# Reading a minibinder interface, mutation by mutation

Our target is the META domain from *Chryseobacterium taklimakanense*.

Here is its sequence: MNKVFSLLLGILLSLALQSCSPQKLPPGEFQRQWMMVAYKDYSKAFLTESKAQIDLSPVKSTRYGAFMGCNRMFLSADFFKNGTVKFSDAGSTMMYCEGRMDLESDFAKDLPTMTKYKIEGHNLTLSNEKGIEMKFIAADWD

And here is the starting minibinder: GDKKIYLYKYYFRDKDGNFKTLFVKVESDEEFRFPTKEEIREQARKDMPEFREFVERFLKGYFR

This is the structural model for those sequences.
């Protein structure tokens, strides 16, 4: 009885571990320069003036750049076919830009918490289970 | 050119999920450059040795 139960539990755990790794999205649609158009209570005018963006365009790298109006930011990302995404915590340069620090601080804290993405044409949406969203439009879309 | 100092900060999370920051100085005699993985690791060993495993987790994700 106990040995049979332990064997069944072991089999179930092994199967779960084997199915945990989603397939990465091949290079393509996500690898664009993305200009931020909606995030928290920042106005679109402020985001545009800040040139807020994440640059996923490098093809041979998972280490990408971002800019939220002051410092150059750097991060790694994986996009998966199942609609999930994973971002590293960021590194950045260390400048002080009066009136420009809140957006990059918020972005650095929120980006690694994003778990889902959706790409619809030239629109990218990142989201998490806390209801935080970041919305972008491709830089090459006018 | 002149030798220049560039300052970087790196975010990582501790066991409770709280943000921590590590500051890294890079000296370059010609051009702007990023810290290497080993430079970040060595700075963490000096400044934040109690967070070694969390910094290593950050490095694994950041430099993959």
């Amino acid at each position: 009885m106990n040995k049979v139960f332990s064997l069944l539990l072991g089999i179930l755990l092994s199967l779960a571990l084997q199915s945990c790794s989603p397939q990465k999205l091949p290079p393509g649609e996500f690898q664009r320069q993305w200009m931020m158009v909606a995030y928290k209570d920042y106005s679109k005018a402020f985001l545009t003036e800040s040139k807020a963006q994440i640059d996923l365009s490098p093809v041979k790298s998972t280490r990408y750049g971002a800019f939220m109006g002051c410092n150059r930011m750097f991060l790694s990302a994986d996009f998966f076919k199942n609609g999930t995404v994973k971002f590293s915590d960021a590194g950045s340069t260390m400048m002080y830009c009066e009136g420009r620090m809140d957006l990059e601080s918020d972005f650095a804290k929120d980006l690694p918490t994003m778990t889902k993405y959706k790409i619809e044409g030239h629109n990218l949406t990142l989201s998490n289970e806390k209801g935080i969203e970041m919305k972008f439009i491709a830089a090459d879309w006018d | 050119g002149d030798k220049k100092i560039y300052l970087y900060k790196y975010y990582f999370r501790d066991k409770d999920g709280n943000f921590k920051t590590l500051f890294v100085k890079v000296e370059s005699d010609e051009e702007f450059r990023f810290p290497t993985k080993e430079e970040i690791r060595e700075q963490a060993r000096k400044d934040m040795p109690e967070f070694r495993e969390f910094v290593e987790r950050f490095l694994k994700g950041y430099f993959r």

Every structure we discuss is computed, and every outcome is inferred from those predictions, with nothing measured.

## Round 1: Phe19 to Leu

We begin on the binder's second strand, changing Phe19 to Leu, and predicted binding is improved. The phenylalanine lies against Ala108 and Lys109 on a target helix, while leucine reaches only Lys109. Perhaps a smaller, branched side chain fits the lysine's hydrocarbon stem more comfortably. The Leu19 design becomes our incumbent, the best so far and the base for further mutations.

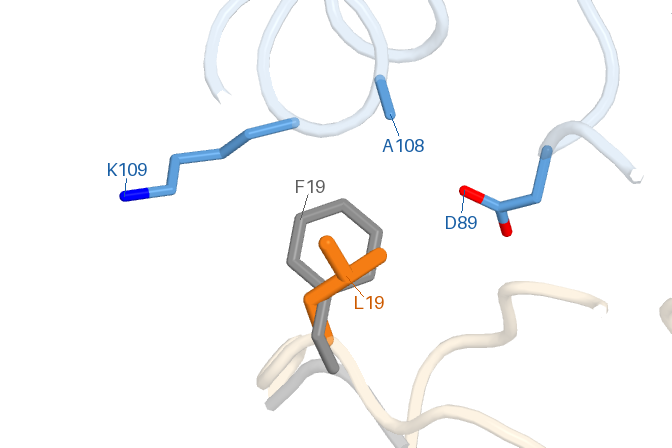
Phe19 to Leu, with the old side chain in gray, the new one in orange, and target Asp89, Ala108 and Lys109 in blue. Here and below, any dashes link polar atoms that lie close in one sampled model; the text follows the consensus of the predictions, so the two can differ.

## Round 2: Phe12 to Asn

On the first strand, Phe12 to Asn comes out far behind in the prediction. Phe12 only grazes target Asp89, yet the variant cannot be placed confidently on the target. The contacts don't explain this, though the ring may support the binder's own fold. We keep Phe12.

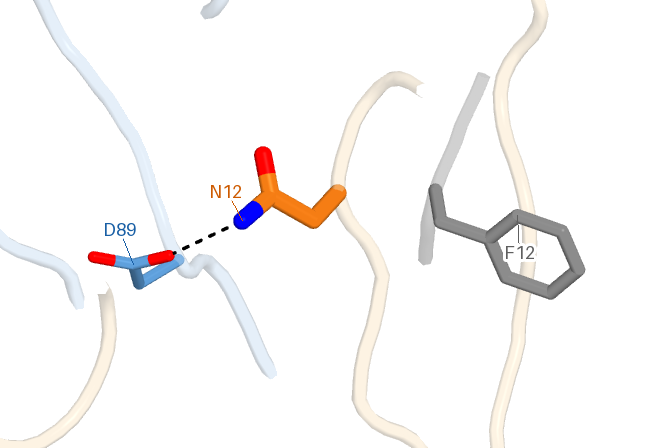
Phe12 to Asn, shown with target Asp89.

## Round 3: Phe23 to Pro

Back on the second strand, we change Phe23 to Pro, and computed binding goes up sharply. Both residues rest against target Met94, so the contacts offer no clear reason. Proline is compact and restricts the backbone, which might favor a shape that suits this target loop. This is our new incumbent.

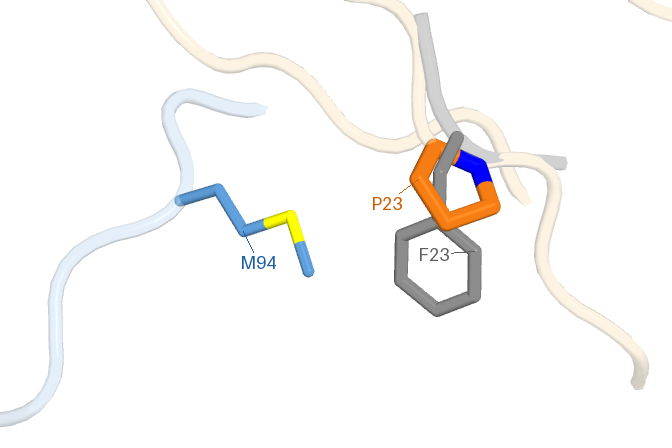
Phe23 to Pro, beside target Met94.

## Round 4: Lys9 to Tyr

Lys9 to Tyr, on the first strand, scores far below the incumbent. The lysine makes a backbone hydrogen bond with target Ser92, leans on Met94 and, in the incumbent, forms a salt bridge with Glu104. With tyrosine, no reliable complex emerges. A rigid, neutral ring is probably a poor substitute for a flexible, positive chain here, and Lys9 stays.

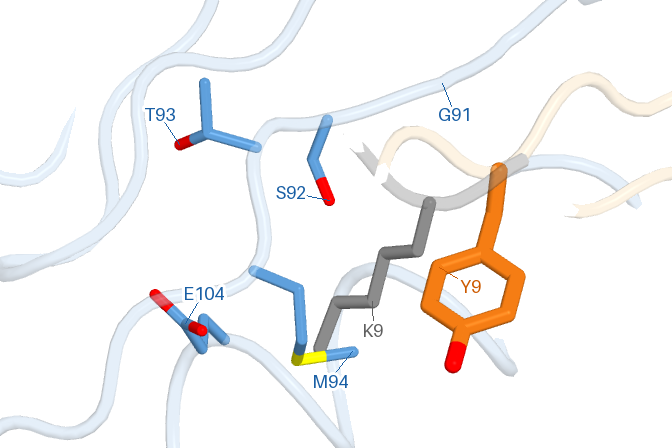
Lys9 to Tyr, near target Ser92, Met94 and Glu104.

## Round 5: Tyr11 to Val and Arg13 to Ile

Now take Tyr11 to Val together with Arg13 to Ile: predicted binding is greatly reduced. On the first strand, Tyr11 pairs its backbone with target Ala90 and nestles against Ala90 and Ala108. Arg13 forms a salt bridge with target Asp89 and hydrogen-bonds to the backbone of Lys109.

The variant's placement is uncertain. Valine has less reach and isoleucine has no charge, but we can't separate their effects. Neither is kept.

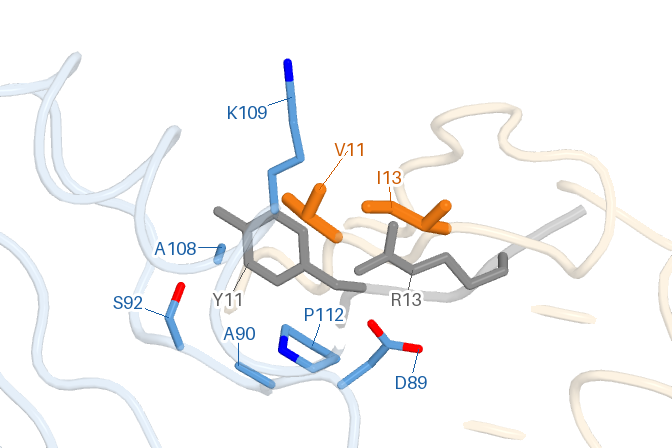
Tyr11 to Val and Arg13 to Ile, laid onto the earlier design's pose, with target Asp89, Ala90, Ala108 and Lys109.

## Round 6: Leu19 to Ala

When we trim Leu19 to Ala, computed binding goes down a long way. Leucine's contact with target Lys109 disappears, and alanine finds no steady partner. Elsewhere, binder Tyr8 gains contact with target Ser92, while binder Lys9 loses its salt bridge to target Glu104. Together with round 1, this suggests that position 19 prefers an intermediate size. We retain leucine.

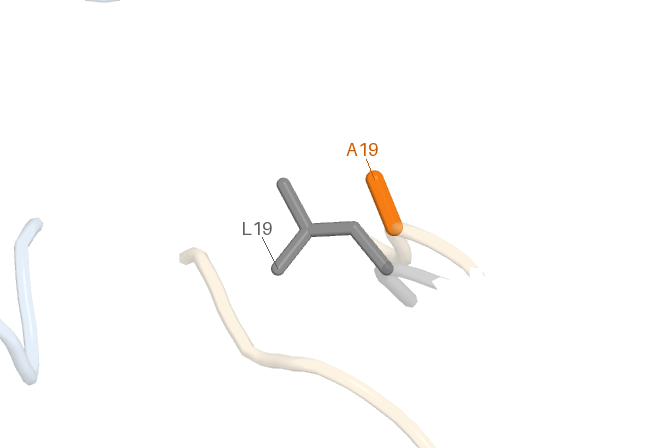
Leu19 to Ala, with the old binder laid onto the new pose and no target residue close enough to draw.

## Round 7: Tyr10 to Phe and Arg64 to Gln

Combining Tyr10 to Phe with Arg64 to Gln puts the design far behind in the prediction. Tyr10, on the first strand, covers target Gly91. Arg64, at the binder's tail, makes a backbone hydrogen bond to target Thr62 and a salt bridge with Asp78. Without the hydroxyl and the charge, the binder finds no convincing position. Either loss could matter, and the incumbent stands.

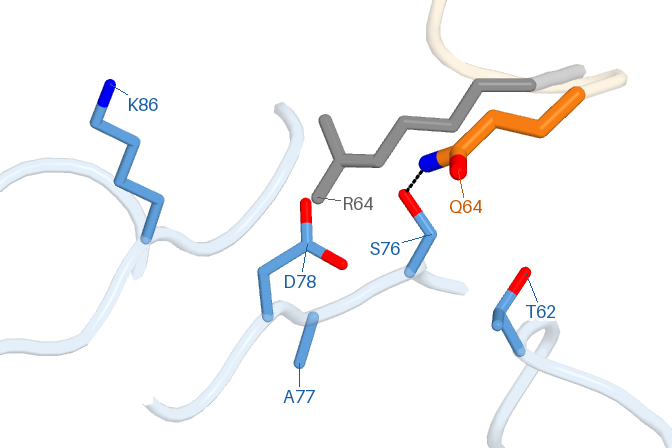
Arg64 to Gln, with target Thr62, Ser76 and Asp78.

## Round 8: Arg64 to Tyr

Arg64 to Tyr, on its own, scores far below the incumbent. Tyrosine merely brushes target Thr62, and both the hydrogen bond there and the salt bridge to Asp78 are gone. We can infer that the tail benefits from a positive charge facing that aspartate, which would also fit round 7. Arg64 remains.

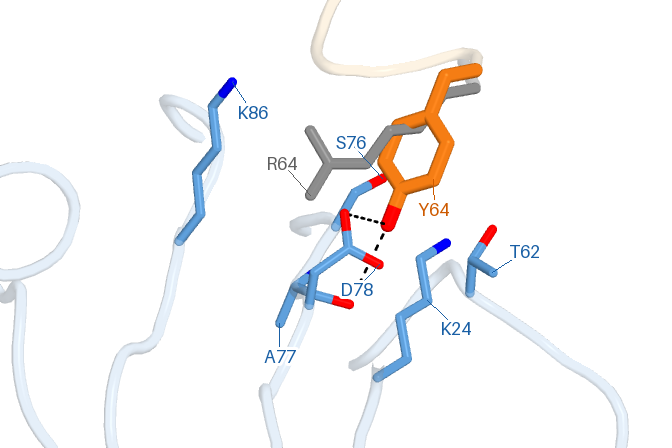
Arg64 to Tyr, among target Lys24, Thr62, Asp78 and Lys86.

## Round 9: Arg13 to Asn and Leu19 to Asp

With Arg13 to Asn and Leu19 to Asp, computed binding drops steeply. Arg13 normally engages target Asp89 and Lys109, with Leu19 also against that lysine, but the variant has no trustworthy arrangement to inspect. You might expect aspartate to attract the lysine. If it does, that is not enough to rescue this pair, and we keep neither mutation.

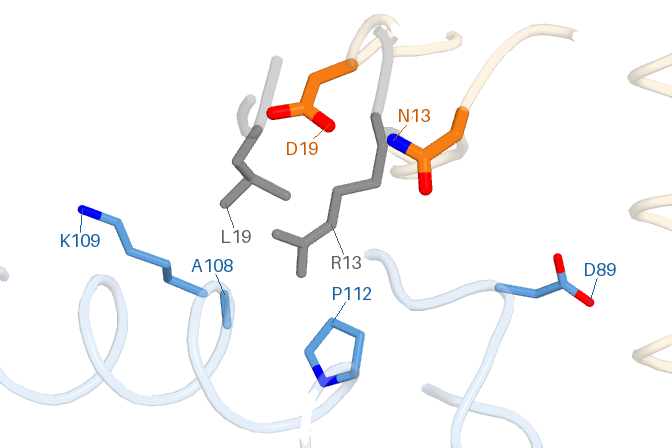
Arg13 to Asn and Leu19 to Asp, near target Asp89 and Lys109.

## Round 10: Arg13 to Ala and Leu19 to Ile

At the same positions, Arg13 to Ala with Leu19 to Ile comes out far behind in the prediction. Isoleucine preserves the hydrophobic character facing target Lys109, but alanine cannot bridge to target Asp89, and the complex is unresolved. Losing Arg13 is the common thread with rounds 5 and 9, although none of these isolates it. The incumbent holds.

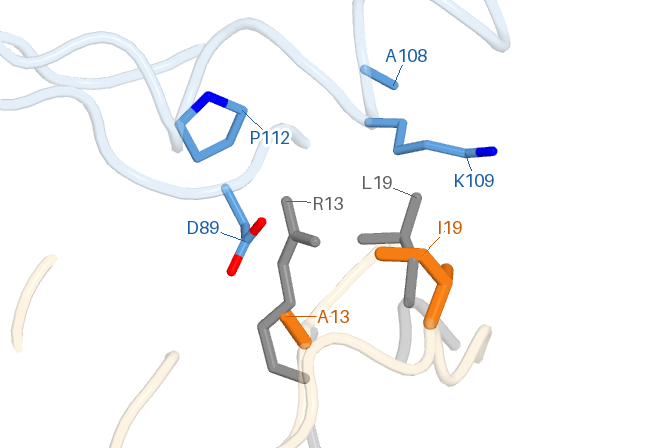
Arg13 to Ala and Leu19 to Ile, laid onto the earlier design's pose, with target Asp89 and Lys109.

## Round 11: Lys9 to Arg

Next we change Lys9 to Arg, and predicted binding is essentially unchanged. Arginine preserves the backbone bond with target Ser92, the contact with Met94 and the salt bridge with Glu104. Elsewhere, binder Arg64 now sits near the like-charged target Lys24. Either long, positive side chain seems acceptable at position 9, but with no gain, we stay with lysine.

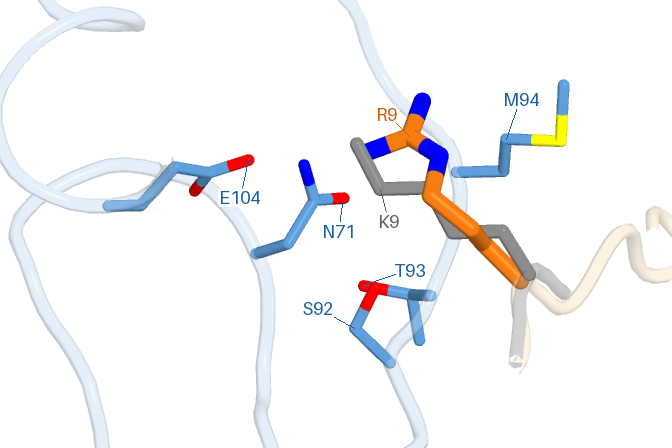
Lys9 to Arg, alongside target Ser92, Met94 and Glu104.

## Round 12: Lys9 to Phe and Phe34 to Ile

Lys9 to Phe plus Phe34 to Ile scores far below the incumbent. We replace the lysine that meets target Ser92, Met94 and Glu104, along with a binder loop ring that rests against target Phe74, and get no dependable placement. The ring at position 9 recalls round 4, but either mutation could be responsible. Both are set aside.

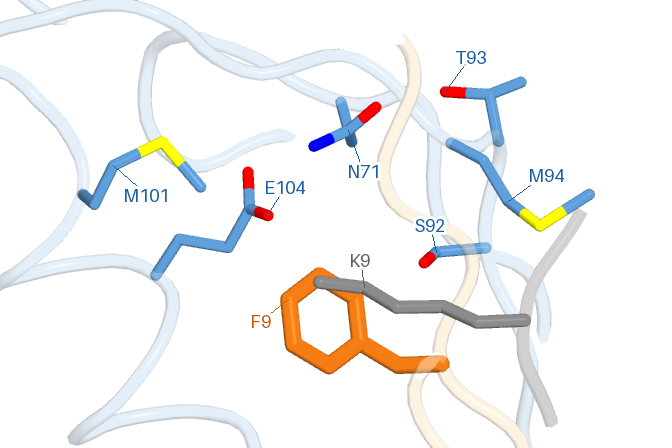
Lys9 to Phe, with target Ser92, Met94 and Glu104.

## Round 13: Phe63 to Ser

In the binder's tail, Phe63 to Ser greatly reduces predicted binding. The phenylalanine lies against the target's Arg63, and aromatic faces often suit arginine's flat, charged end. With serine, the binder's position becomes doubtful, perhaps because that contact is lost or because the ring also organizes the tail. We keep Phe63.

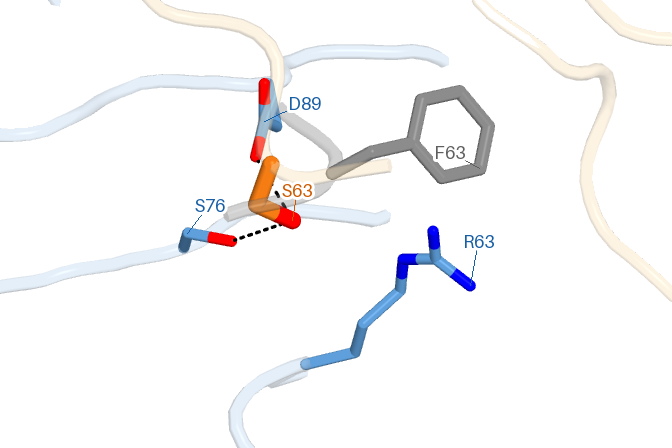
Binder Phe63 to Ser, near target Arg63, Ser76 and Asp89.

## Round 14: Phe34 to Ser

Computed binding goes down heavily when we change Phe34 to Ser. A small, polar side chain cannot reproduce the ring's contact with target Phe74, and no clear binding mode appears. This time position 34 changes alone, so we have better grounds to infer that hydrophobic bulk matters in this loop. Phe34 stays.

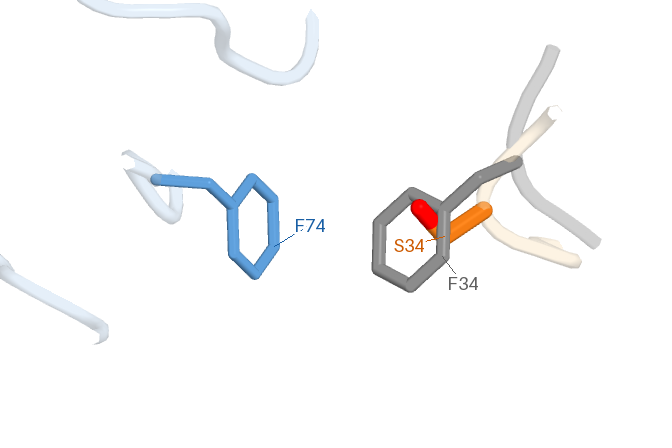
Phe34 to Ser, laid onto the earlier design's pose beside target Phe74.

## Round 15: Tyr62 to Ile

On the binder's second helix, Tyr62 to Ile falls far behind in the prediction. Tyrosine spreads across target Arg63, Phe74, Leu75 and Gly91, while its backbone hydrogen-bonds to Ser76. The isoleucine variant cannot be positioned with any certainty. Presumably a short, branched side chain cannot cover this broad patch of target strands, and we retain tyrosine.

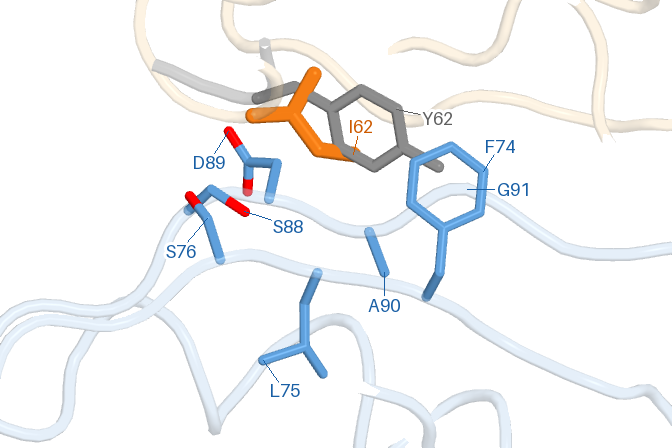
Tyr62 to Ile, with target Phe74, Leu75, Ser76 and Gly91.

## Round 16: Phe63 to Asp

Returning to the tail, Phe63 to Asp scores far below the incumbent. On paper, aspartate could trade the ring's contact with target Arg63 for a salt bridge, but the prediction settles on no credible complex. As with serine, the likely problem is the loss of a large, nonpolar side chain. The incumbent is unchanged.

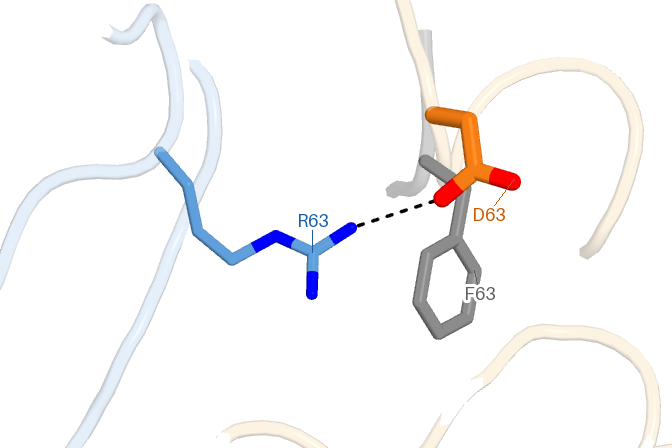
Binder Phe63 to Asp, beside target Arg63.

## Round 17: Tyr10 to Ile and Phe54 to Asp

We pair Tyr10 to Ile with Phe54 to Asp, and the design comes out ahead in the prediction. Where tyrosine covers target Gly91, isoleucine only skims Ala90 and Gly91. Position 54, on the binder's second helix, has no steady target contact before or after.

Notice what happens elsewhere: binder Tyr8 now meets target Phe74 and Ser92, and binder Phe32 reaches target Thr93, although binder Lys9 loses its bridge to target Glu104. The gain may come from this repacking, but we can't credit either mutation alone. Both join the incumbent.

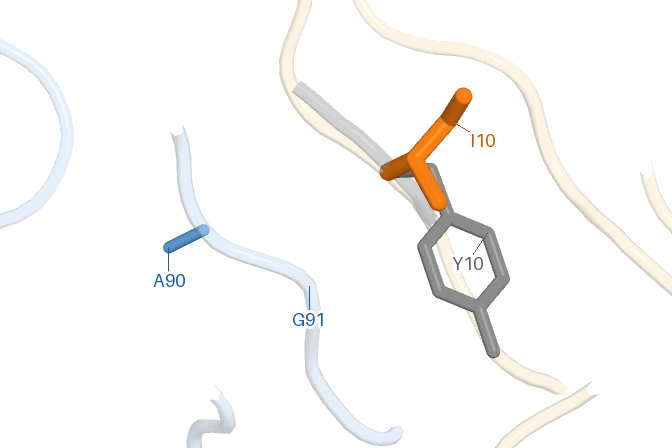
Tyr10 to Ile, next to target Ala90 and Gly91.

## Round 18: Tyr11 to His

With Tyr11 to His, predicted binding is sharply reduced. Histidine keeps the backbone pairing with target Ala90, still contacts Ala90 and Ala108, and even adds a hydrogen bond to the Ala90 backbone. So the contacts don't account for the drop, though a smaller, more polar ring may cover those alanines less well. We keep Tyr11.

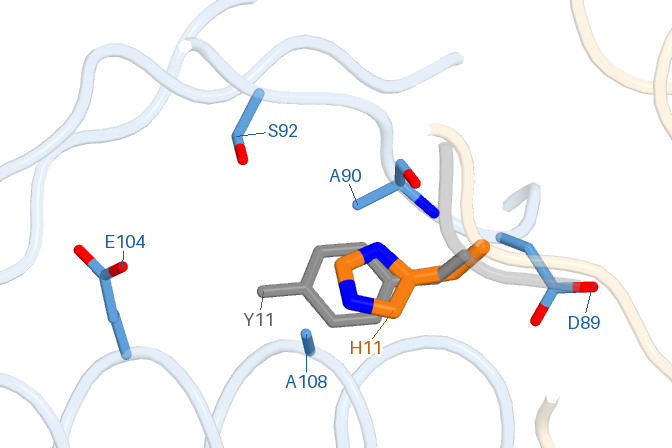
Tyr11 to His, with target Ala90 and Ala108.

## What this target wants

The best design overall comes from round 17 and scores far above the start. It carries Phe19 to Leu, Phe23 to Pro, Tyr10 to Ile and Phe54 to Asp.

Here is its sequence: GDKKIYLYKIYFRDKDGNLKTLPVKVESDEEFRFPTKEEIREQARKDMPEFREDVERFLKGYFR

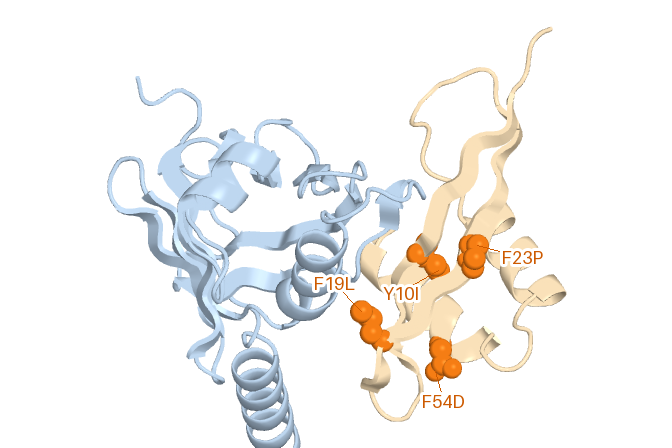
The whole final complex, with the target in pale blue, the binder in pale orange and side chains that differ from the start as orange spheres.

The predictions favor a binder strand whose Leu7, Lys9 and Tyr11 pair backbone to backbone with target Met94, Ser92 and Ala90. Along that strand, they favor tyrosine at 11 and lysine or arginine at 9, although the bridge to target Glu104 is dispensable. Arginine at 13, facing target Asp89, looks valuable but is never changed alone. On the second strand, they prefer leucine at 19 against target Lys109 and proline at 23 against target Met94.

Around target Phe74, the confidently modelled final interface gathers the binder's aromatic Tyr8, Phe34 and Tyr62. In the tail, the predictions favor arginine at 64 for target Asp78, and phenylalanine at 63, even though that ring has no steady target contact in the final complex. Binder Ile10 and Asp54 are supported only as a pair.

What should you avoid? The predictions disfavor a ring at binder position 9, histidine at 11, alanine at 19, isoleucine at 62, a neutral residue at 64, and small polar replacements for the phenylalanines at 12, 34 and 63.